An antibody Fv against Aurantimonas methionine aminopeptidase

The starting design is an antibody Fv that rests loops from both its heavy and light chains on a sequence from the methionine aminopeptidase of Aurantimonas, possibly a single domain of the enzyme. All structures here are predicted, and every effect described comes from a computed assessment of the interface, not from a measurement.

Target sequence: MTDDEAAAEERNETLIAERGERAIYRFESKKPDGIWLTMYRGQDRIRMPDGRDIEAPAHPTFASEDQAREWLDARED

Starting design: VH: QVQLVQSGAEVKKPGASVKVSCKASGYTLTDYVIHWVRQAPGQGLEWMGYIEPEYGYTKYNEKFKGKATMTSDTSASTAYMELSSLRSDDTAVYYCARSSGKNIALQYWGQGTTVTVSS VL: DIVMTQSPSTLSASVGDRVTITCKASQSIYINLAWYQQKPGKAPKLLISDAGPLASGVPSRFSGSGSGTEFTLTISSLQPDDFATYFCQQYFRNPVTFGQGTKLEIK

Predicted complex (target, then binder):
């Protein structure tokens, strides 16, 4: 699948920090010019009634760690 | 090749309901959420919500709570959206869509299903 | 809800022109912004995600820039195929919201 291959052109996803049900990750994404760019992703986790956690599909992307940490520290209720 | 194929156009009277289908192919349905987006005639796009098909988890735009019900059938690789108590202002094209990655930039779209509500 | 406001609502331009469409968010969305092109009777087509990177198969005359609250889509040399309506979309916070659209008409 071509778009799954574009998504698979991410690498080195690393957990940076967690707060409650939120986490931030660092990863590298390949630009169309072939250069790898460091980016950051936030993830929410959703607790299902059976006790399992699933990742929420809203995964904001950030250009810097400081921005990702600002998101992690923000309240969103 | 990822495809989302939707059910055909529907004409309904006020008070009826309609169930739109969105059949996924080229990938495993449970690997991605399915978003629903509507577009009233001559208008912009409105996000209605999503369904996560593995667990049946749904998130609705508050505007459409009570109007829309999203479900899926993993064995049929199909997502559904039911609209209840139809009114004339529910007339719109309804799209299903999927992202290519983890952000909600919607790369793949169904062809749209026109629902017309008229007396 | 995050309100996305596009300007202008309608834009008339000639083939070869440089065209700029703007999108303003009511609060910071960092880079969580996509652009779509839509032609009558068709589903939207993704042009740009994360404010700048082009989606696969999108011509290089399209570019996006911006962060925070202000974003632009630029077409460097307008082609006949670019005659369409353009939408921005934020995906930083639910509910996901779209701009009201910019109709690009050929002069």
């Amino acid at each position: 699948m071509t778009d799954d291959e574009a998504a698979a052109e991410e690498r080195n996803e690393t957990l940076i920090a967690e707060r409650g049900e939120r986490a931030i990750y660092r990863f590298e994404s390949k630009k169309p010019d072939g250069i790898w760019l460091t980016m950051y992703r936030g993830q929410d986790r959703i607790r299902m009634p059976d006790g399992r956690d699933i990742e929420a599909p809203a995964h904001p992307t950030f250009a810097s760690e400081d921005q990702a940490r600002e998101w992690l520290d923000a309240r969103e209720d | 090749q990822v495809q989302l194929v939707q059910s055909g156009a529907e004409v309904k009277k006020p008070g009826a309901s309609v169930k739109v289908s969105c059949k996924a192919s080229g990938y495993t349905l449970t690997d991605y959420v399915i978003h629903w987006v509507r577009q009233a005639p001559g208008q912009g796009l409105e996000w209605m919500g999503y369904i996560e098909p593995e667990y049946g988890y749904t998130k609705y735009n508050e505007k459409f709570k009570g109007k829309a019900t999203m479900t899926s059938d993993t064995s049929a690789s199909t997502a559904y959206m039911e609209l209840s108590s139809l009114r004339s202002d529910d007339t719109a094209v309804y799209y299903c869509a999927r992202s290519s990655g983890k952000n909600i930039a919607l790369q793949y779209w169904g062809q749209g299903t026109t629902v017309t509500v008229s007396s | 809800d995050i309100v996305m406001t596009q300007s202008p609502s309608t834009l008339s331009a000639s083939v070869g022109d440089r065209v700029t469409i703007t999108c303003k968010a009511s609060q910071s969305i960092y880079i969580n912004l996509a652009w779509y092109q839509q032609k009558p009777g068709k589903a939207p087509k993704l042009l740009i995600s994360d404010a700048g990177p082009l989606a696969s198969g999108v011509p290089s005359r399209f570019s996006g820039s911006g962060s925070g609250t202000e974003f632009t889509l630029t077409i460097s040399s307008l082609q006949p195929d670019d005659f369409a309506t353009y939408f921005c979309q934020q995906y930083f916070r639910n509910p996901v919201t779209f701009g009201q659209g910019t109709k690009l008409e050929i002069k």

Numbering is sequential along each chain and follows no antibody scheme. Binder residues are marked heavy or light, and all others belong to the target.

Heavy V33, Y50 and I104 gather around P57 in a target loop, while heavy Y55 and Y57 cover a nonpolar patch formed by the strand residues I46, M48 and I54. Heavy R98 forms a salt bridge with D4, and heavy K102 does so with E13 and E55. Light Y30, I31, N32, D50 and F92 meet the target loop farther along, from P60 to F62, and the helix beyond it. This design is the initial reference, a role that passes to any mutant that outranks it.

Light Y30W enlarges a CDR-L1 tyrosine that lies against F62, Q67 and E70 and hydrogen-bonds to E70. Predicted affinity falls steeply. The mutant cannot be placed on the target with confidence, so its contacts are unknown. Tryptophan is still aromatic, but it lacks the hydroxyl and may be too broad for the site.

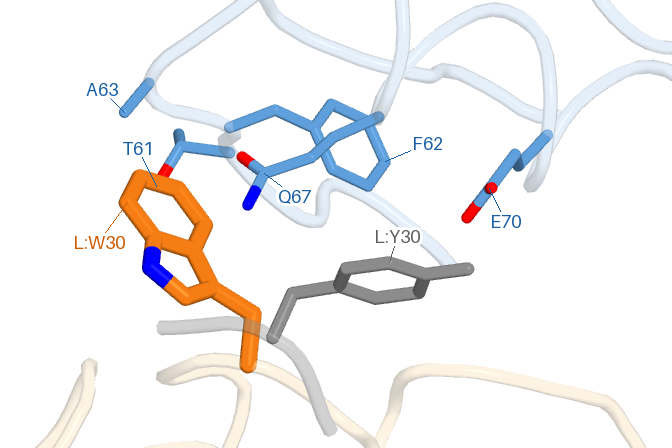
Light Y30W is shown near target F62, Q67 and E70, with the old side chain in gray, the new one in orange and target residues in blue. Dashes in these pictures mark polar contacts in a single prediction; the text goes by what most predictions agree on, which may be fewer bonds.

Heavy K102T + heavy Q107N alters two positions in CDR-H3. Besides its salt bridges to E13 and E55, the lysine touches H59 and the like-charged R41, and its backbone hydrogen-bonds to H59. The glutamine has no lasting contact. Predicted affinity is about the same, and the reference is kept. Heavy T102 retains the packing and backbone bonding and adds a hydrogen bond to R41, heavy N107 grazes A6 and A7, and light D50 loses its contact with T61. Replacing repulsion from R41 with a hydrogen bond may offset the lost salt bridges, although the effects of the two swaps cannot be separated.

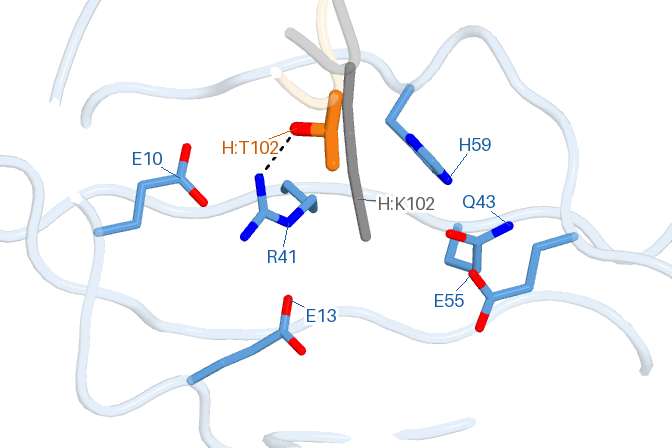
Heavy K102T is shown among target E13, R41, E55 and H59.

Heavy I104W + light R93N changes a CDR-H3 isoleucine that sits on P57 and A58, together with a CDR-L3 arginine that only brushes E76. The pair is computed to be highly unfavorable, and no reliable pose emerges. Crowding of the target loop by tryptophan is a plausible cause, given how much closer that position is to the target, but the light-chain swap may contribute.

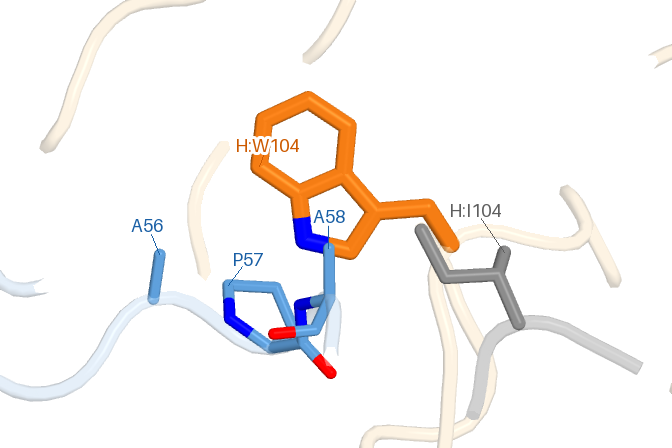
Heavy I104W appears beside target A56, P57 and A58.

Heavy V33M lengthens a CDR-H1 side chain that touches P57. The modelled interaction is essentially unchanged, and the swap is not carried forward. Methionine touches the same proline, which suggests that a flexible nonpolar chain can fit here but finds no further partner with its extra reach.

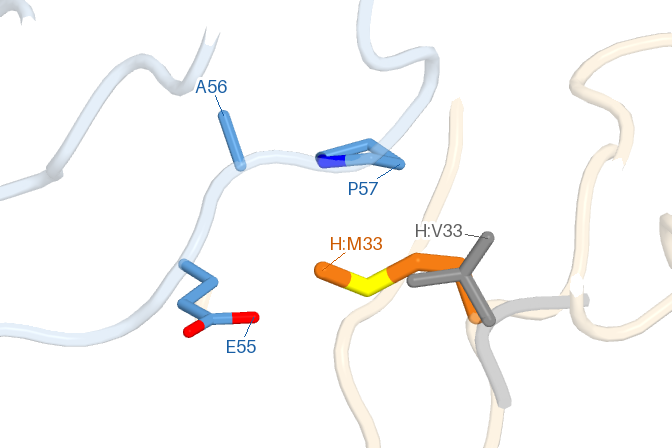
Heavy V33M is drawn with target E55, A56 and P57.

Heavy K102N puts a short amide in place of the lysine that pairs with E13 and E55 and lies against R41 and H59. Predicted affinity is lower, and the mutant's placement is uncertain. Loss of charge seems an incomplete explanation, since the threonine mutant also gives it up and holds level. Asparagine may surrender the salt bridges without making the compensating contacts available to threonine.

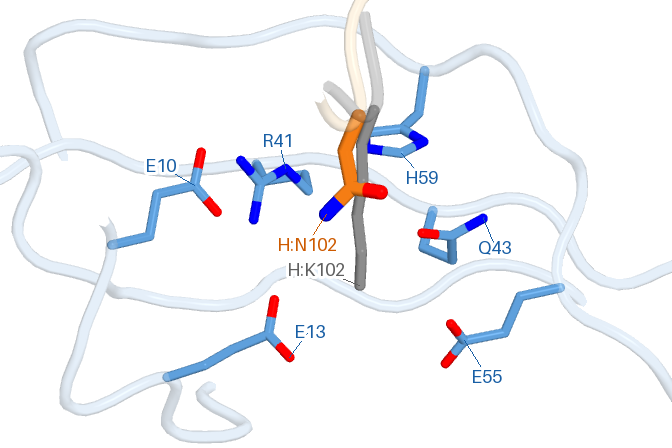
Heavy K102N is shown with target E13, R41, E55 and H59.

Light N32D converts an amide to an acid in CDR-L1, where the asparagine rests on P60 and T61 and hydrogen-bonds to the T61 backbone. The modelled interaction gets much weaker, leaving no trustworthy pose. The two side chains are nearly the same shape, so chemistry is the likely cause: aspartate cannot donate a hydrogen bond, and its charge is costly to shield from water.

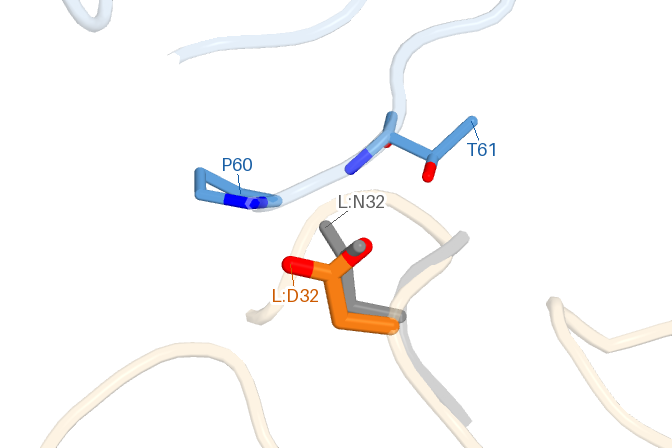
Light N32D is overlaid on the reference pose beside target P60 and T61.

Heavy Y57R replaces the CDR-H2 tyrosine that covers I46, M48 and I54. Predicted affinity is far lower, and the new contacts cannot be read reliably. These target side chains are all nonpolar, and they probably suit an aromatic face much better than a flexible chain with a charged tip.

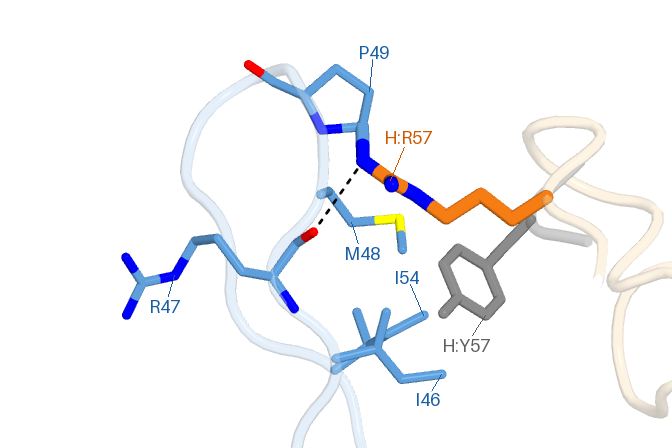
Heavy Y57R appears with target I46, M48 and I54.

Light I31Y introduces a ring where a CDR-L1 isoleucine fits against T61 and F62. The swap is computed to be very unfavorable. There is no dependable structure to inspect, but the longer, rigid tyrosine may push the two loops apart and disturb the contacts of light Y30 and N32 on either side.

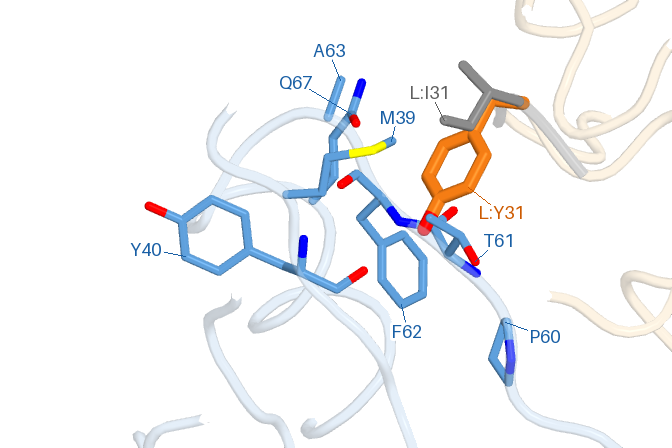
Light I31Y is overlaid on the reference pose near target M39, T61, F62 and A63.

Heavy Y55R exchanges a CDR-H2 tyrosine that lies on M48, R52 and I54 and hydrogen-bonds to R52. Predicted affinity falls sharply, and the complex has no well-defined arrangement. Arginine would bring a positive charge close to R52 while removing a ring from the nonpolar patch, and either could account for the loss.

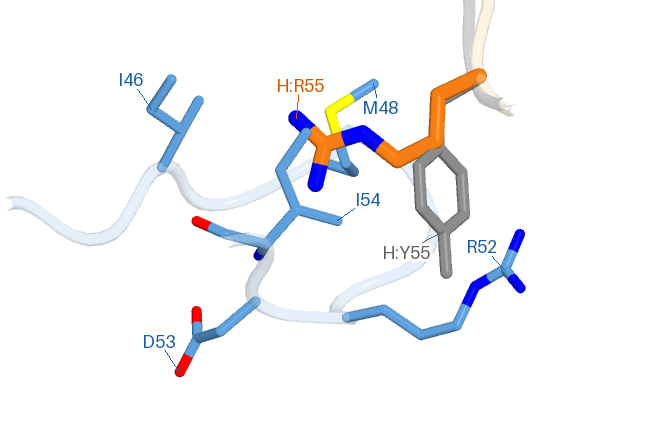
Heavy Y55R is overlaid on the reference pose beside target M48, R52 and I54.

Light Y30T shortens the side chain that spans F62, Q67 and E70 and offers a hydroxyl to E70. The modelled interaction becomes far weaker, with no settled pose. Threonine has a hydroxyl too, but probably cannot carry it far enough. Taken with the tryptophan mutant, this suggests that the site favors tyrosine's particular combination of ring, length and polar tip.

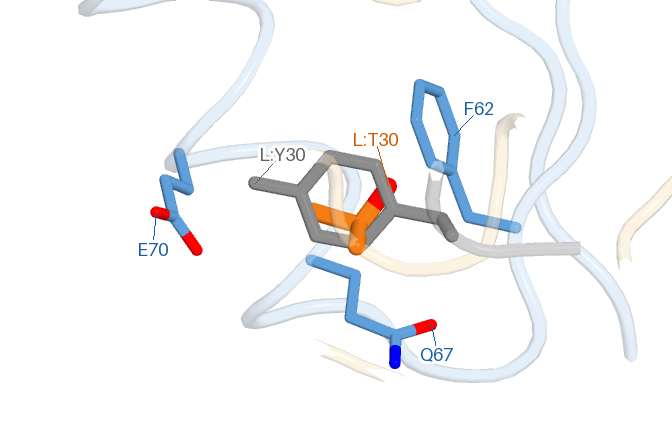
Light Y30T is drawn with target F62, Q67 and E70.

Heavy V33L + heavy Y50F makes conservative swaps in CDR-H1 and CDR-H2, at two residues that both touch P57. Together they are computed to be strongly unfavorable, and the pose is unresolved. The known contacts do not explain this, since methionine is tolerated at heavy 33 and heavy Y50 makes no hydrogen bond to the target. Leucine's branching or the missing hydroxyl might disturb the packing, but neither is tested alone.

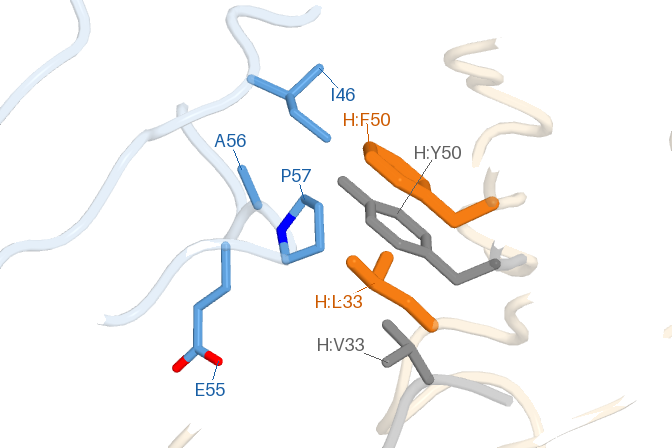
Heavy V33L + heavy Y50F is shown with target I46, E55, A56 and P57.

Light I31D places a small acid where isoleucine meets T61 and F62. Predicted affinity is much lower, and the mutant has no convincing placement. Aspartate presumably takes away nonpolar contact and sets a charge against the phenylalanine. Alongside the tyrosine mutant, it points to a preference for an aliphatic side chain of moderate size.

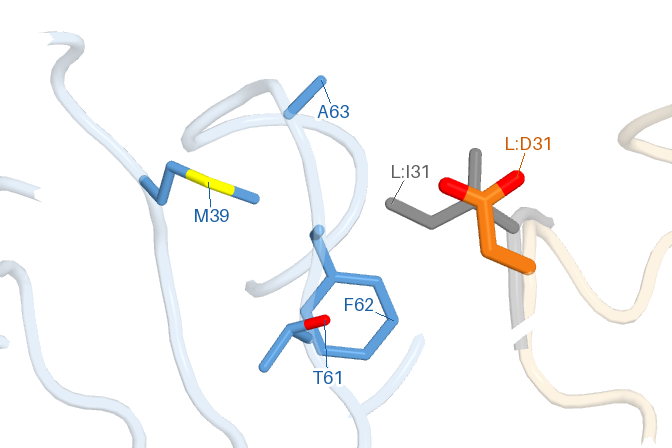
Light I31D appears beside target M39, T61, F62 and A63.

Heavy Y57S trims the tyrosine over I46, M48 and I54 to a small, neutral side chain. The modelled interaction gets a great deal weaker, and its geometry is uncertain. Because serine and arginine both fare badly here, the simplest inference is that the loss of the ring matters even when no charge is introduced.

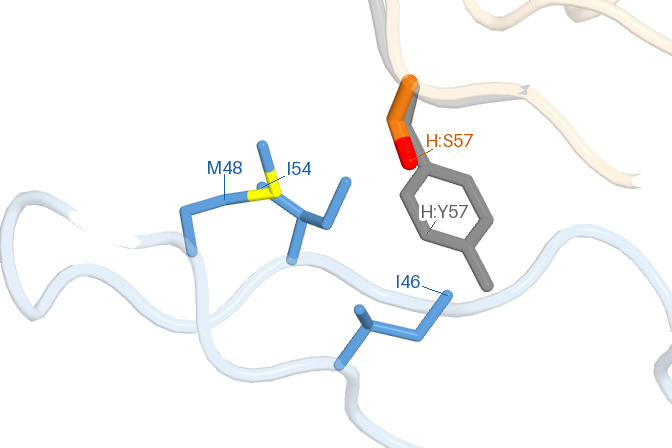
Heavy Y57S is overlaid on the reference pose with target I46, M48 and I54.

Light P53R replaces a CDR-L2 proline that has no steady contact with the target. Predicted affinity rises greatly, and this mutant becomes the reference. The arginine forms a salt bridge with E10, hydrogen-bonds to S29 and lies along M39, while nearby light D50 gains a hydrogen bond to T61. Both the aliphatic stem and the charged head seem to find partners, apparently outweighing the closeness of the positive R41. Removing proline may also let the loop adjust.

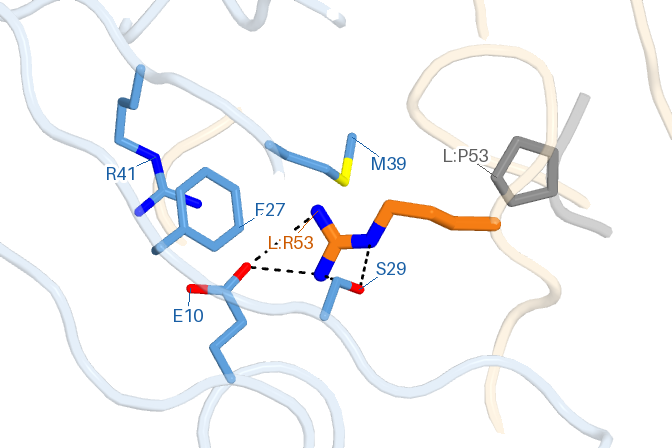
Light P53R is shown among target E10, F27, S29, M39 and R41.

Light I31V + light R53K shortens the isoleucine, which now touches T61, F62 and A63, and exchanges the arginine that engages E10, S29 and M39. Against the new reference, predicted affinity is far lower, so neither swap is kept. Valine reaches only T61, and lysine forms a salt bridge with E9 in place of all the arginine's contacts. Both positions lose partners, so the cost cannot be assigned to one. The contacts suggest that preserving charge or nonpolar character is not enough when reach and shape change.

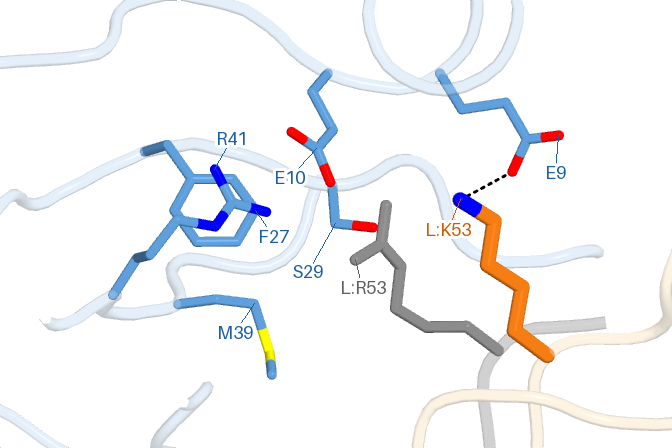
Light R53K is drawn with target E9, E10, S29, M39 and R41.

Light G52F adds a side chain at a CDR-L2 glycine that makes no persistent contact. The modelled interaction gets stronger, and the swap joins light P53R in the reference. The ring settles on L37 and M39, two nonpolar strand residues. It probably helps by burying surface next to the area already covered by light R53, without giving up an existing side-chain contact.

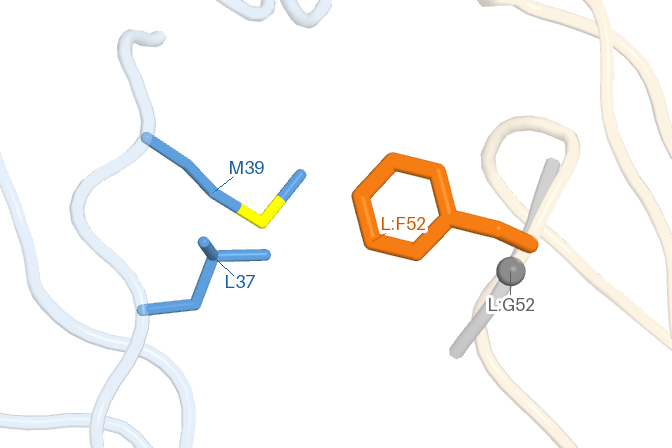
Light G52F appears beside target L37 and M39.

Heavy I104F + light R93H changes the CDR-H3 isoleucine, which in this reference touches only A58, and the CDR-L3 arginine, which has no regular partner. The pair is computed to be favorable, and both swaps are carried forward. Phenylalanine covers P57 as well as A58, while histidine makes no steady contact. Elsewhere, heavy Y57 gains contact with P57, heavy Y55 shifts its packing from R52 to M48, and heavy K102 loses a backbone hydrogen bond to H59. A ring against proline is a likely source of the gain, though neither swap is isolated. Phenylalanine may fit where tryptophan is too large, but the tryptophan mutant also differed at light 52, 53 and 93.

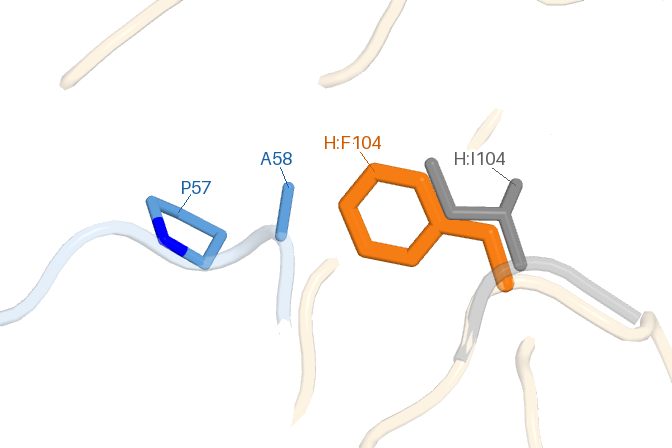
Heavy I104F is shown with target P57 and A58.

The best design of the series is therefore heavy I104F + light G52F + light P53R + light R93H, whose predicted affinity is far higher than that of the starting design. Its interface is modelled with confidence.

Final design: VH: QVQLVQSGAEVKKPGASVKVSCKASGYTLTDYVIHWVRQAPGQGLEWMGYIEPEYGYTKYNEKFKGKATMTSDTSASTAYMELSSLRSDDTAVYYCARSSGKNFALQYWGQGTTVTVSS VL: DIVMTQSPSTLSASVGDRVTITCKASQSIYINLAWYQQKPGKAPKLLISDAFRLASGVPSRFSGSGSGTEFTLTISSLQPDDFATYFCQQYFHNPVTFGQGTKLEIK

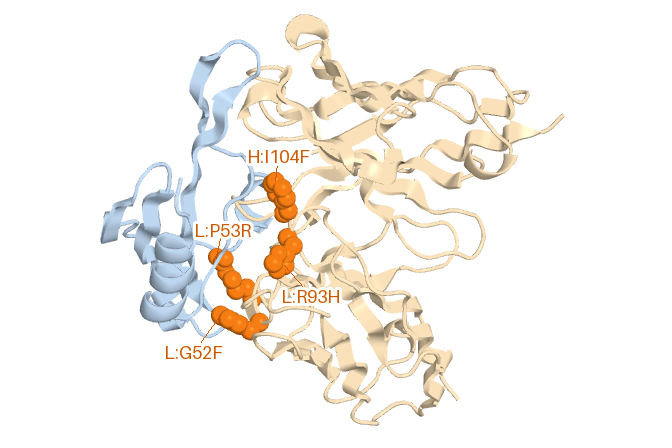
The whole final complex is shown with the target in pale blue, the binder in pale orange and the side chains that differ from the start as orange spheres.

The predictions favor a binder that fits closely along the target loop from P57 to A63 and covers the nonpolar strand surfaces beside it. On the heavy chain, that means tyrosines at 55 and 57 over I46, M48 and I54. Around P57, it means valine or methionine at heavy 33, tyrosine at heavy 50 and probably phenylalanine at heavy 104. Heavy R98 keeps its salt bridge to D4, though it is never varied. Charge seems less important at heavy 102, where threonine is tolerated in a double mutant and the final lysine lies on R41 and H59 without salt bridges.

On the light chain, the predictions favor tyrosine at 30 to reach E70, isoleucine at 31 against T61 and F62, and a neutral amide at 32 for the T61 backbone, with the unvaried light F92 covering P60, F62 and W71. The clearest computed gains lie in CDR-L2, with phenylalanine at light 52 for L37 and M39 and arginine at light 53 for E10, S29 and M39. The swaps to avoid are acids at light 31 or 32, a ring at light 31, a larger or smaller residue at light 30, arginine or serine in place of the rings on the nonpolar patch, and asparagine at heavy 102. Tryptophan at heavy 104 is suspect, and even the conservative pairs heavy V33L + heavy Y50F and light I31V + light R53K are predicted to be costly.